Client: The site on this putative pre-16S rRNA nuclease from Chloroflexota mixes greasy side chains, charges and exposed backbone. How can an antibody cover the hydrophobic parts without stranding the polar groups?

The target sequence is: MARTLALDIGNRRIGAAVSDVTKLIARPLCVIDRQREDAVARVIALVAEHEADEVVVGLPLHADGNLSEQARQVQAFVEALGARLGVPIRWVDERYTTQDARRVLAEVRRRKQPDHDDAIAAAVILQRYLDERVGGARSSPAIIHRP

The starting Fv is: VH: QVQLQQSDAELVKPGASVKISCKASGYTFDNYYIHWVKQKPEQGLEWIGYINVGRGTTKYNEKFKGKATLTADKSSSTAYMQLNSLTSEDSAVYFCKMEQPHYWGQGTTLTVSS VL: DIVMTQSQKFMSTSLGNRVSVTCKASQNILLNLAWFQQKPGQSPKTLIYSALLRFSGVPDRFTGSGSGTDFTLTINNVQSEDLAEYFCQQHFSTPLTFGGGTKLEIK

Computed backbone of the complex, before any changes:
């Protein structure tokens, strides 16, 4: 049995989350500051440390489903990561996840530090991915509306 | 440079079994996926399944459950596919493919002939 | 199962031209698509992964584009060594599925 690692890749910071070994429950893991460390190397270390057998990356799309400018920047990071990583990298749609996370993070931001917000966003992405797979979808991510 | 080296071509009789190997070299990852793909002449490609070499976990295309069995030996970085109860419909070229990075093996031709 | 459709089975072009090979998925697969080249008598070689990213050693005249359901492999400045069959494959969900292929001929 193995874990899933999820990434919410931003220009400055990357939120990371990890599942349990049964791939049922996601938790926030950390925030990577791309200006302070080699983010690709850090993700590779996290995959090894947590024995992940897949990496899930949110794809920031426009509401109409077209690629955003942010999506191109995320693609560049994934290209660099994919050159050095032996486990699959899977894209998931974060349009609902991003908006749901923004609502949750706006409430949390009033009370907490911003770098926790990025790790929580990654955990939201991961939890929706895991729930979809348990719900009987054959690895076809579905957008799940959460209150 | 990662290289996937597959075992030699096989000529076998109907009803027999065969075991095809796929050895990874150049880089060794602790946890990586080998996919198996079938190609018949002038036909498309069919995905058989995958195995995670480090953990031994598998996933099969439903079409190939009972036909194919995927195994691996982590210490030798080798994945195996056994095909059972062979018929002429199993005559094809079989490829292994690493999911990440995206390298293909050279293929193993299987001929099932009465 | 996700059906991958390459509507053109054969395409013909001249050296130096631009050609576009298309692939349509039966459902949204985001960027979870790869392109392969298979020359006669050889194994497939990966050209593009994640719909847009060129694999190591692939000439920059090969580009991938598209997302969602509609994908394109573009070959600029076609060379004689580009005579091959081109396949798309989705890696979004199992069973993984391939397009039927497009054979490129040079006239």
């Amino acid at each position: 049995m193995a874990r899933t690692l999820a990434l919410d890749i931003g220009n400055r910071r990357i939120g990371a989350a990890v599942s349990d070994v049964t791939k049922l429950i996601a938790r926030p893991l950390c925030v990577i500051d791309r200006q302070r460390e080699d983010a690709v190397a850090r993700v590779i270390a996290l995959v090894a440390e947590h024995e992940a057998d897949e990496v899930v990356v949110g794809l920031p799309l426009h509401a109409d489903g077209n690629l955003s400018e942010q999506a191109r920047q995320v693609q560049a990071f994934v290209e660099a990561l994919g050159a050095r990583l032996g486990v699959p990298i899977r894209w998931v749609d974060e349009r609902y996840t991003t908006q749901d996370a923004r609502r949750v993070l706006a409430e949390v931001r009033r009370r907490k530090q911003p770098d926790h917000d990025d790790a929580i966003a990654a955990a939201v992405i991961l939890q929706r991915y895991l729930d979809e797979r348990v719900g009987g979808a054959r690895s076809s991510p579905a957008i799940i509306h959460r209150p | 440079q990662v290289q996937l080296q597959q075992s030699d071509a096989e000529l076998v009789k109907p009803g027999a079994s065969v075991k095809i190997s796929c050895k990874a070299s150049g880089y060794t990852f602790d946890n990586y996926y080998i996919h198996w793909v079938k190609q018949k002449p002038e036909q498309g490609l069919e995905w058989i399944g995958y195995i995670n070499v480090g953990r031994g976990t598998t996933k099969y295309n439903e079409k190939f459950k009972g036909k194919a069995t995927l195994t691996a030996d982590k210490s030798s970085s080798t994945a195996y596919m056994q095909l059972n109860s062979l018929t002429s419909e199993d005559s094809a070229v079989y490829f292994c493919k690493m999911e990440q990075p995206h390298y293909w093996g050279q293929g193993t031709t299987l001929t099932v002939s009465s | 199962d996700i059906v991958m459709t390459q509507s053109q089975k054969f395409m013909s072009t001249s050296l130096g031209n631009r050609v576009s090979v298309t692939c349509k998925a039966s459902q949204n697969i985001l960027l979870n698509l790869a392109w392969f080249q298979q020359k006669p008598g050889q194994s497939p070689k990966t050209l593009i992964y994640s719909a847009l990213l060129r694999f190591s050693g692939v000439p920059d005249r090969f580009t991938g584009s598209g997302s969602g359901t509609d994908f394109t492999l573009t070959i600029n400045n076609v060379q004689s060594e580009d005579l091959a069959e081109y396949f798309c494959q989705q890696h979004f969900s199992t069973p993984l599925t391939f397009g039927g292929g497009t054979k490129l001929e040079i006239k």

Consultant: Every structure and effect here comes from comparing computed models, with nothing measured. HC and LC mark the antibody's heavy and light chains, each numbered sequentially, and unmarked residues are the target's. Each candidate is built on and compared with the parent sequence, the best design so far.

Client: Take HC F29G + LC N32L + LC F92W. HC Phe29 rests on Arg84 and Gly86, LC Asn32 hydrogen-bonds to Trp91's backbone, and LC Phe92 grazes Trp91. Is this a poorer binder?

Consultant: Yes, far poorer in prediction, with no reliable pose. Glycine removes a packing ring and leucine cannot make asparagine's hydrogen bond, so either could contribute.

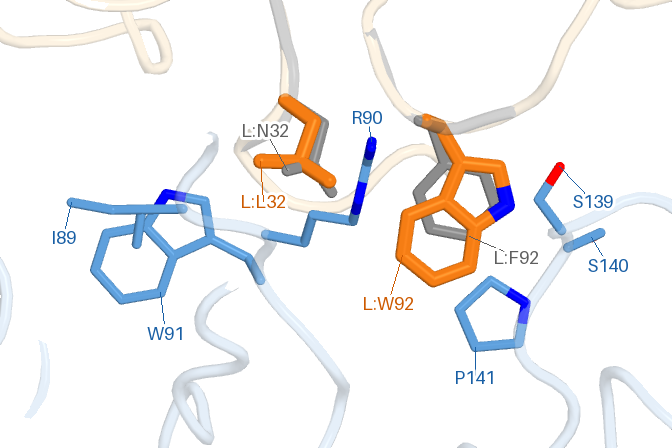
LC F92W and LC N32L on the parent pose near Arg90 and Trp91, with old side chains gray, new ones orange and target residues blue. These views use one predicted model apiece and draw its polar contacts as dashes; the description keeps to bonds found in a majority of the models.

Client: In LC L30E + LC N32G, LC Asn32 changes along with LC Leu30, which lies against strand residues Trp91, Val92 and Asp93. Does binding rise?

Consultant: No, predicted binding falls steeply, and placement becomes uncertain. Glutamate may sit badly on a greasy patch beside Asp93, while glycine has no side chain to bond with.

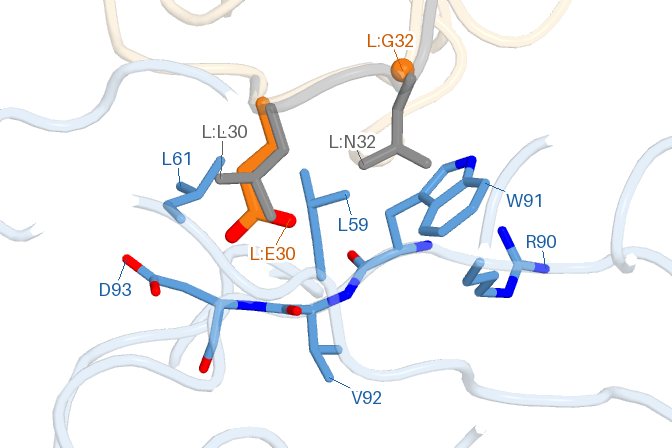
LC L30E and LC N32G on the parent pose beside Trp91, Val92 and Asp93.

Client: Consider HC R55L + LC L31Q + LC F92Y. HC Arg55 touches Ala2 and bonds to Glu51's backbone, LC Leu31 contacts Leu59, Leu67, Gln75 and Trp91, and LC Phe92 skims Trp91. Has binding improved?

Consultant: No, modelled binding has declined sharply, leaving no trustworthy arrangement. Plausibly, leucine forfeits a hydrogen bond while glutamine brings a polar amide into a hydrophobic cluster.

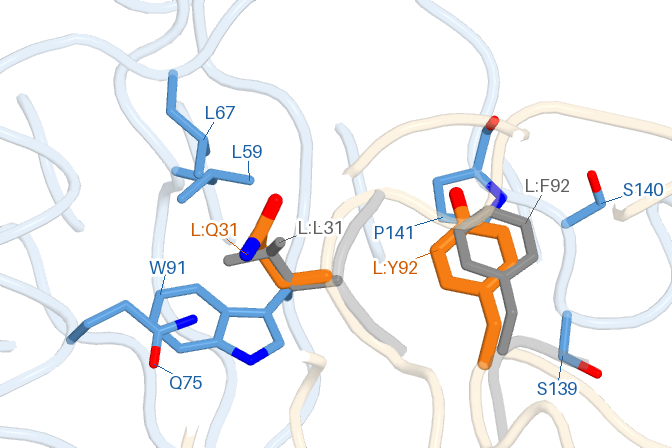
LC L31Q and LC F92Y on the parent pose near Leu59, Leu67 and Trp91.

Client: LC L30A + LC S50R alters that strand-covering leucine and LC Ser50, which hydrogen-bonds to Gln75 and Trp91. Does the binder hold on differently?

Consultant: Yes, it is predicted to lose much of its hold, with no settled pose. Alanine covers less surface, and arginine may be too long for the serine's place.

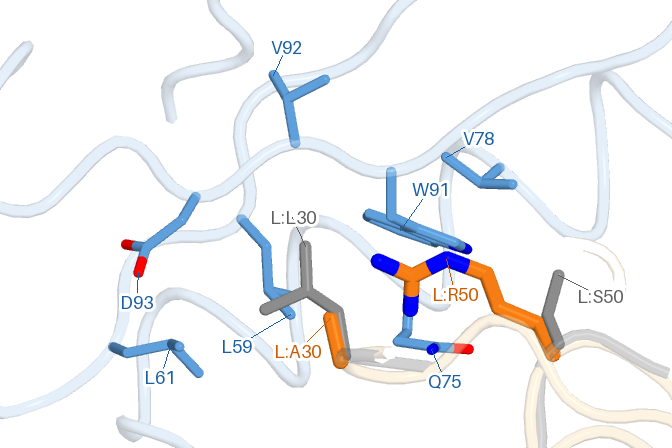
LC L30A and LC S50R on the parent pose around Gln75, Trp91 and Val92.

Client: What about HC F29N + LC Y49K? HC Phe29 leans on Arg84 and Gly86, and framework LC Tyr49 brushes Glu79. Is it a poorer binder?

Consultant: Yes, the prediction is poorer. HC Asn29 bonds to Arg84's backbone and LC Lys49 only brushes Glu79. The pose shifts, gaining contact with Ile89 and Glu132 but losing backbone bonds to Glu51 and Asp53 and LC Leu30's packing on Trp91. The new bond apparently cannot repay those losses.

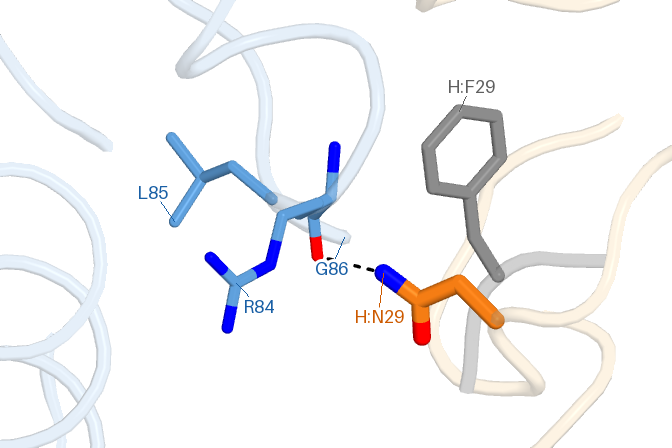
HC F29N beside Arg84, Leu85 and Gly86, with the old binder laid onto the new pose.

Client: LC S50Q + LC F92W enlarges both the serine bonded to Gln75 and Trp91 and the ring at Trp91's fringe. Does binding rise?

Consultant: No, computed binding drops heavily, and the docking is unreliable. Glutamine can hydrogen-bond, but its length may spoil the geometry. The added tryptophan could also be responsible.

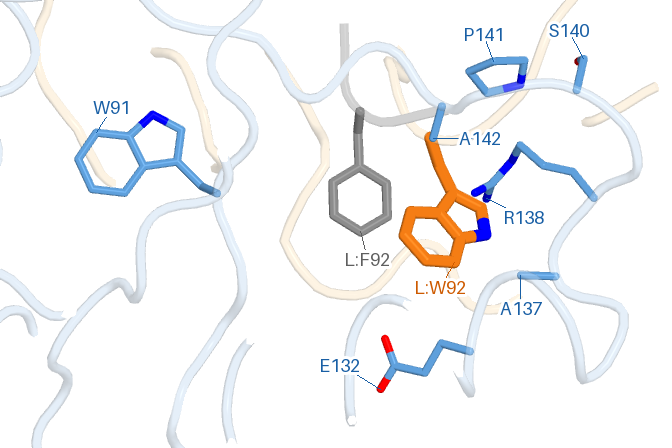
LC F92W near Trp91, Glu132 and Arg138.

Client: Take HC Y33H + LC N32F + LC H91E. HC Tyr33 bonds to Asp53 and covers Pro88, LC Asn32 bonds to Trp91's backbone, and LC His91 just reaches Arg90. Has binding improved?

Consultant: No, it is predicted to decline greatly, without a credible pose. Whatever glutamate might offer Arg90, phenylalanine cannot supply the bond to Trp91, which is one possible cause.

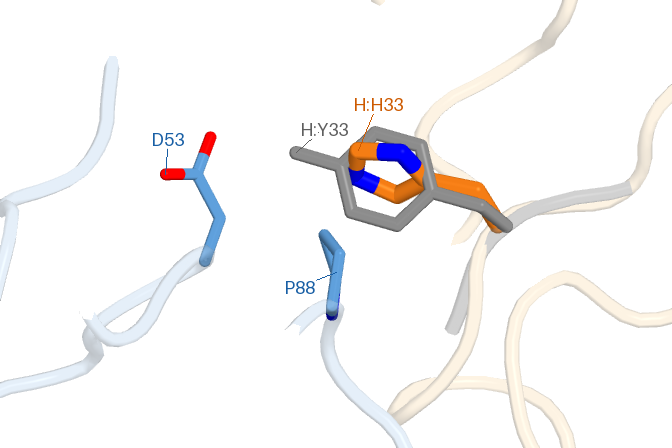
HC Y33H on the parent pose beside Asp53 and Pro88.

Client: In LC N28M + LC L53M + LC F92V, LC Asn28 has no steady contact, LC Leu53 meets helix residues Gln75 and Glu79, and LC Phe92 skims Trp91. Does the hold change?

Consultant: Yes, the modelled hold is far weaker and the placement doubtful. The parent's contacts don't readily explain so large a drop.

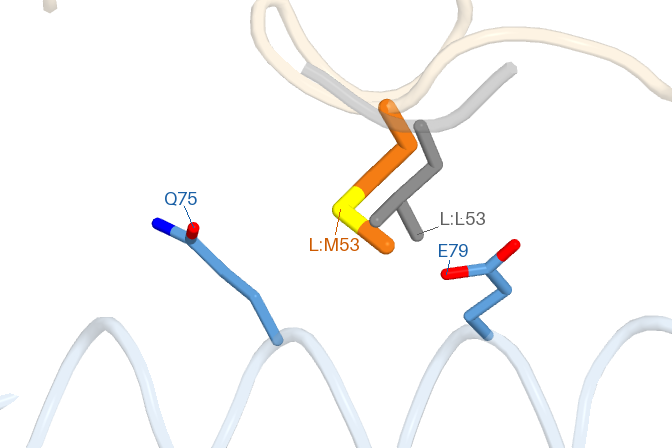
LC L53M beside Gln75 and Glu79.

Client: Consider HC Q100N + LC H91Y. HC Gln100 bonds to Gly82's backbone and touches Val87, while LC His91 grazes Arg90. Is this a poorer binder?

Consultant: No, it is a better predicted binder and becomes the parent sequence. HC Asn100 nestles against Gly86 and bonds to Val87's backbone, and LC Tyr91 bonds to Arg90 through its own backbone. The shorter amide may suit this loop, though the swaps cannot be credited separately.

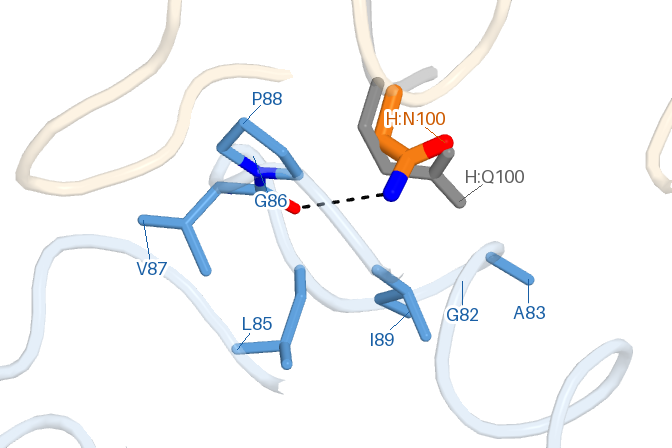
HC Q100N among Gly82, Gly86 and Val87.

Client: HC N100Y + LC L30I + LC L53K changes that loop-binding asparagine, LC Leu30 on Leu59 and the Trp91 strand, and LC Leu53 on Glu79. Does binding rise?

Consultant: No, it falls a long way in the prediction, and no dependable pose emerges. Tyrosine may crowd the loop, or isoleucine's branching may fit the strand poorly, outweighing any attraction between lysine and Glu79.

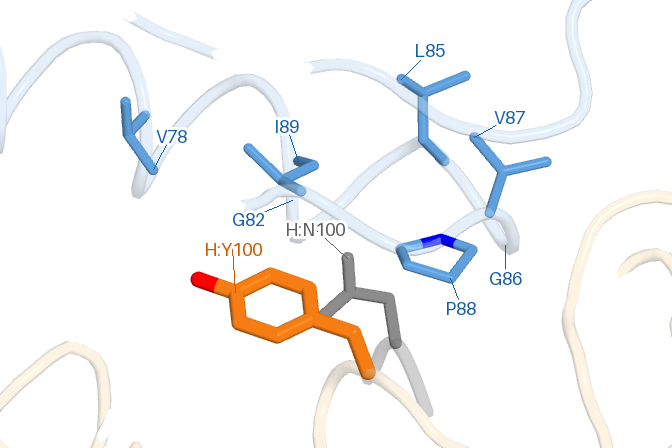
HC N100Y on the parent pose near Gly82, Gly86 and Val87.

Client: With HC Y33F + LC L30M + LC S50D, HC Tyr33 starts on Asp53 and the Gly86 loop, LC Leu30 on the strand, and LC Ser50 bonded to Gln75 and Trp91. Has binding improved?

Consultant: No, computed binding has declined severely, with the pose unresolved. Charging the serine's position beside Trp91 may be costly, but the lost tyrosine hydroxyl and reshaped leucine confound that reading.

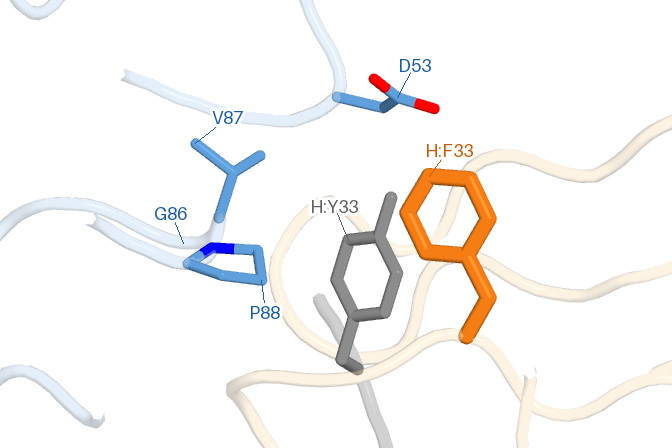
HC Y33F near Asp53, Gly86 and Pro88.

Client: In HC Y27R + LC L52N, HC Tyr27 makes no lasting contact and LC Leu52 rests on Gln75. Does the binder hold on differently?

Consultant: Yes, it is predicted to hold on better, and both swaps carry forward. LC Asn52 hydrogen-bonds to Gln75, plausibly a better match for a polar residue. HC Arg27 has no steady contact either, but could act indirectly.

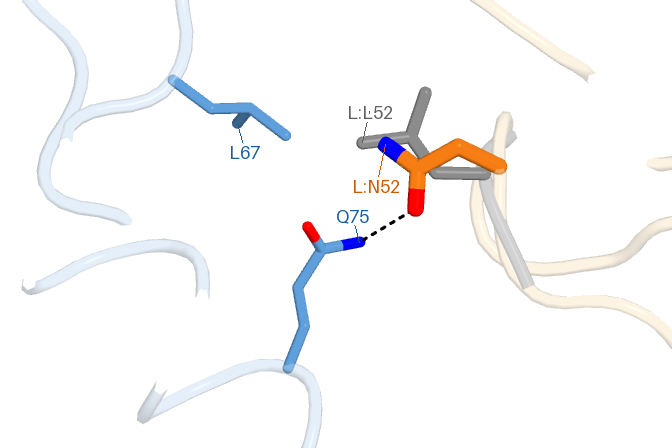
LC L52N beside Leu67 and Gln75.

Client: Take HC Y33I + HC I34M + LC S93T. HC Tyr33 bonds to Asp53 and covers Pro88, HC Ile34 has no steady contact, and LC Ser93 grazes Arg133. Is it a poorer binder?

Consultant: No, it is modelled as better and becomes the parent sequence. HC Ile33 covers Pro88 and pairs backbones with Gly86, while the other swaps add no clear contact. HC Glu99 gains packing on Val87, and HC Asn100 on Leu85. The Asp53 bonds, HC Glu99's salt bridge to Arg90 and HC Arg55's contact with Ala2 disappear, suggesting that a snug loop fit can outweigh them.

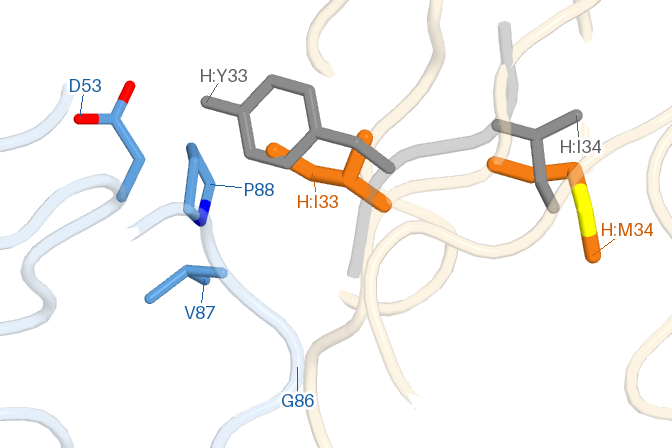
HC Y33I and HC I34M near Asp53, Gly86 and Pro88.

Client: HC R27Y + LC F92D restores tyrosine where there is no steady contact and replaces LC Phe92, which now lies against Arg133 and bonds to it through its own backbone. Does binding rise?

Consultant: No, predicted binding falls. LC Asp92 keeps the backbone bond and adds a salt bridge to Arg133, while HC Tyr27 makes no steady contact. Lost ring packing or an indirect effect of the reversion may be responsible.

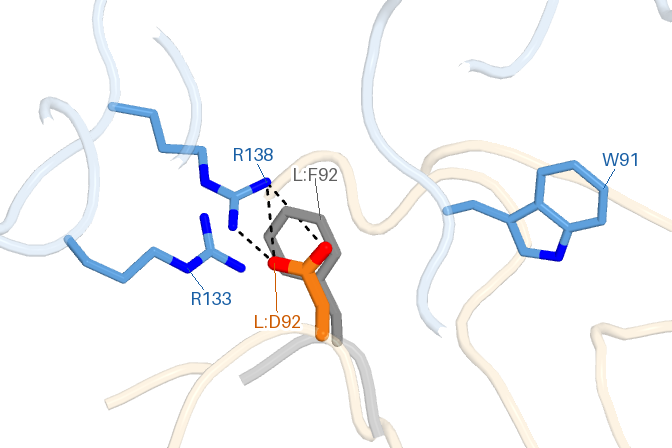
LC F92D near Trp91, Arg133 and Arg138.

Client: HC N31D + LC F92D replaces the same ring on Arg133, plus HC Asn31, which brushes Gly86 and Val87. Has binding improved?

Consultant: No, computed binding is on a par, and the parent sequence stays. LC Asp92 bridges to Arg133 and Arg138, and HC Asp31 grazes Gly86. The salt bridges may merely offset the lost packing. That hints that HC Arg27 helps, although neither candidate isolates it.

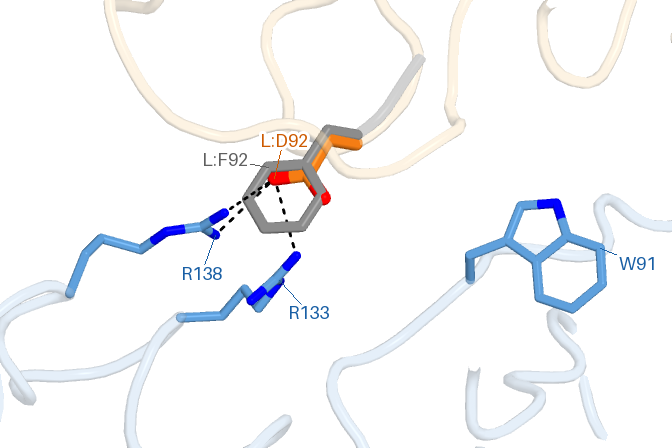
LC F92D with Trp91, Arg133 and Arg138.

Client: In HC E99Q + LC F55Y, HC Glu99 lies on Val87 and Pro88, and LC Phe55 has no stable contact. Does the hold change?

Consultant: Not really. The predicted hold is about the same, so neither swap is kept. HC Gln99 adds Gly86 to its contacts, LC Tyr55 gains none, and bonds to Asp53 and Ala83 appear elsewhere. HC position 99 seems to need shape more than charge.

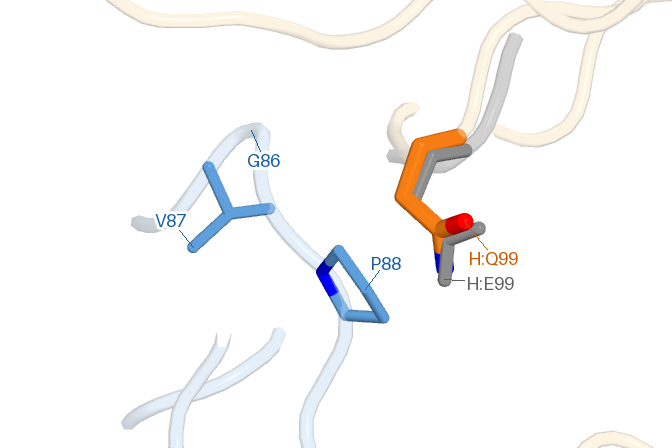
HC E99Q beside Gly86, Val87 and Pro88.

Client: Consider LC L31I + LC S50T. LC Leu31 contacts Leu59, Gln75 and Trp91, and LC Ser50 bonds to Trp91. Is this a poorer binder?

Consultant: Yes, far poorer by prediction. The pose shifts: LC Ile31 leaves Gln75 for Val92 and Asp93, and LC Thr50 touches Trp91 without the hydrogen bond. HC Phe29 loses its packing, despite new HC contacts with Gly86 and Pro88. Both replacements branch near the backbone, which may be awkward around Trp91.

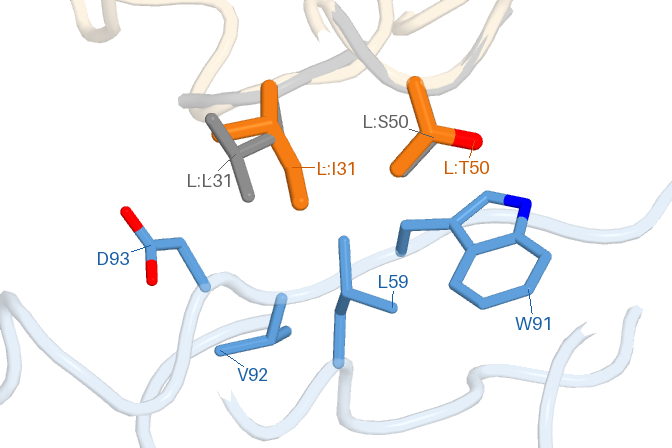
LC L31I and LC S50T near Leu59, Trp91 and Val92, with the old binder laid onto the new pose.

Client: Which design comes out best, and what does this target want?

Consultant: The best carries HC Y27R + HC Y33I + HC I34M + HC Q100N + LC L52N + LC H91Y + LC S93T. It is predicted to bind far better than the start, with a confidently modelled interface.

Its sequence is: VH: QVQLQQSDAELVKPGASVKISCKASGRTFDNYIMHWVKQKPEQGLEWIGYINVGRGTTKYNEKFKGKATLTADKSSSTAYMQLNSLTSEDSAVYFCKMENPHYWGQGTTLTVSS VL: DIVMTQSQKFMSTSLGNRVSVTCKASQNILLNLAWFQQKPGQSPKTLIYSANLRFSGVPDRFTGSGSGTDFTLTINNVQSEDLAEYFCQQYFTTPLTFGGGTKLEIK

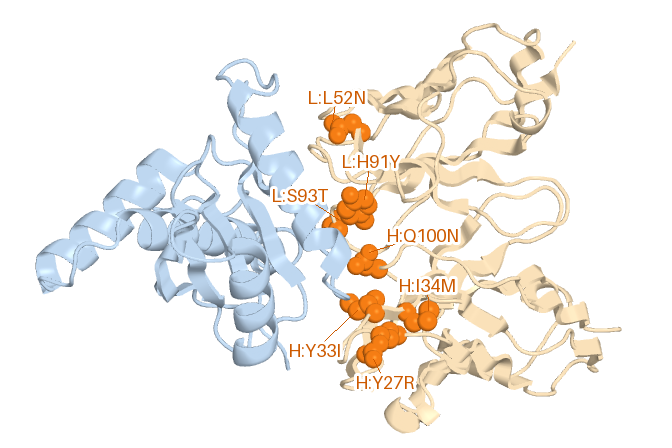
The whole final complex, with the target pale blue, the binder pale orange and side chains that differ from the start as orange spheres.

Consultant: The predictions favor a close fit on two patches. Around Trp91, they favor leucines at LC 30 and 31 for hydrophobic cover, with LC Asn32 and the small LC Ser50 supplying hydrogen bonds. Nearby, LC Asn52 bonds to Gln75, LC Leu53 rests on Glu79, and LC Tyr91 and LC Phe92 offer backbone bonds to Arg90 and Arg133.

From Gly82 to Pro88, they favor an aromatic ring at HC 29, a hydrophobic isoleucine at HC 33, glutamate or glutamine at HC 99, and a short amide at HC 100, which in the best design bonds to the backbones of Gly82 and Leu85.

They discourage enlarging or charging LC Ser50, removing LC Asn32's amide, reshaping LC Leu30 or LC Leu31, and counting on extra salt bridges. Because every swap comes with others, these preferences remain inferences.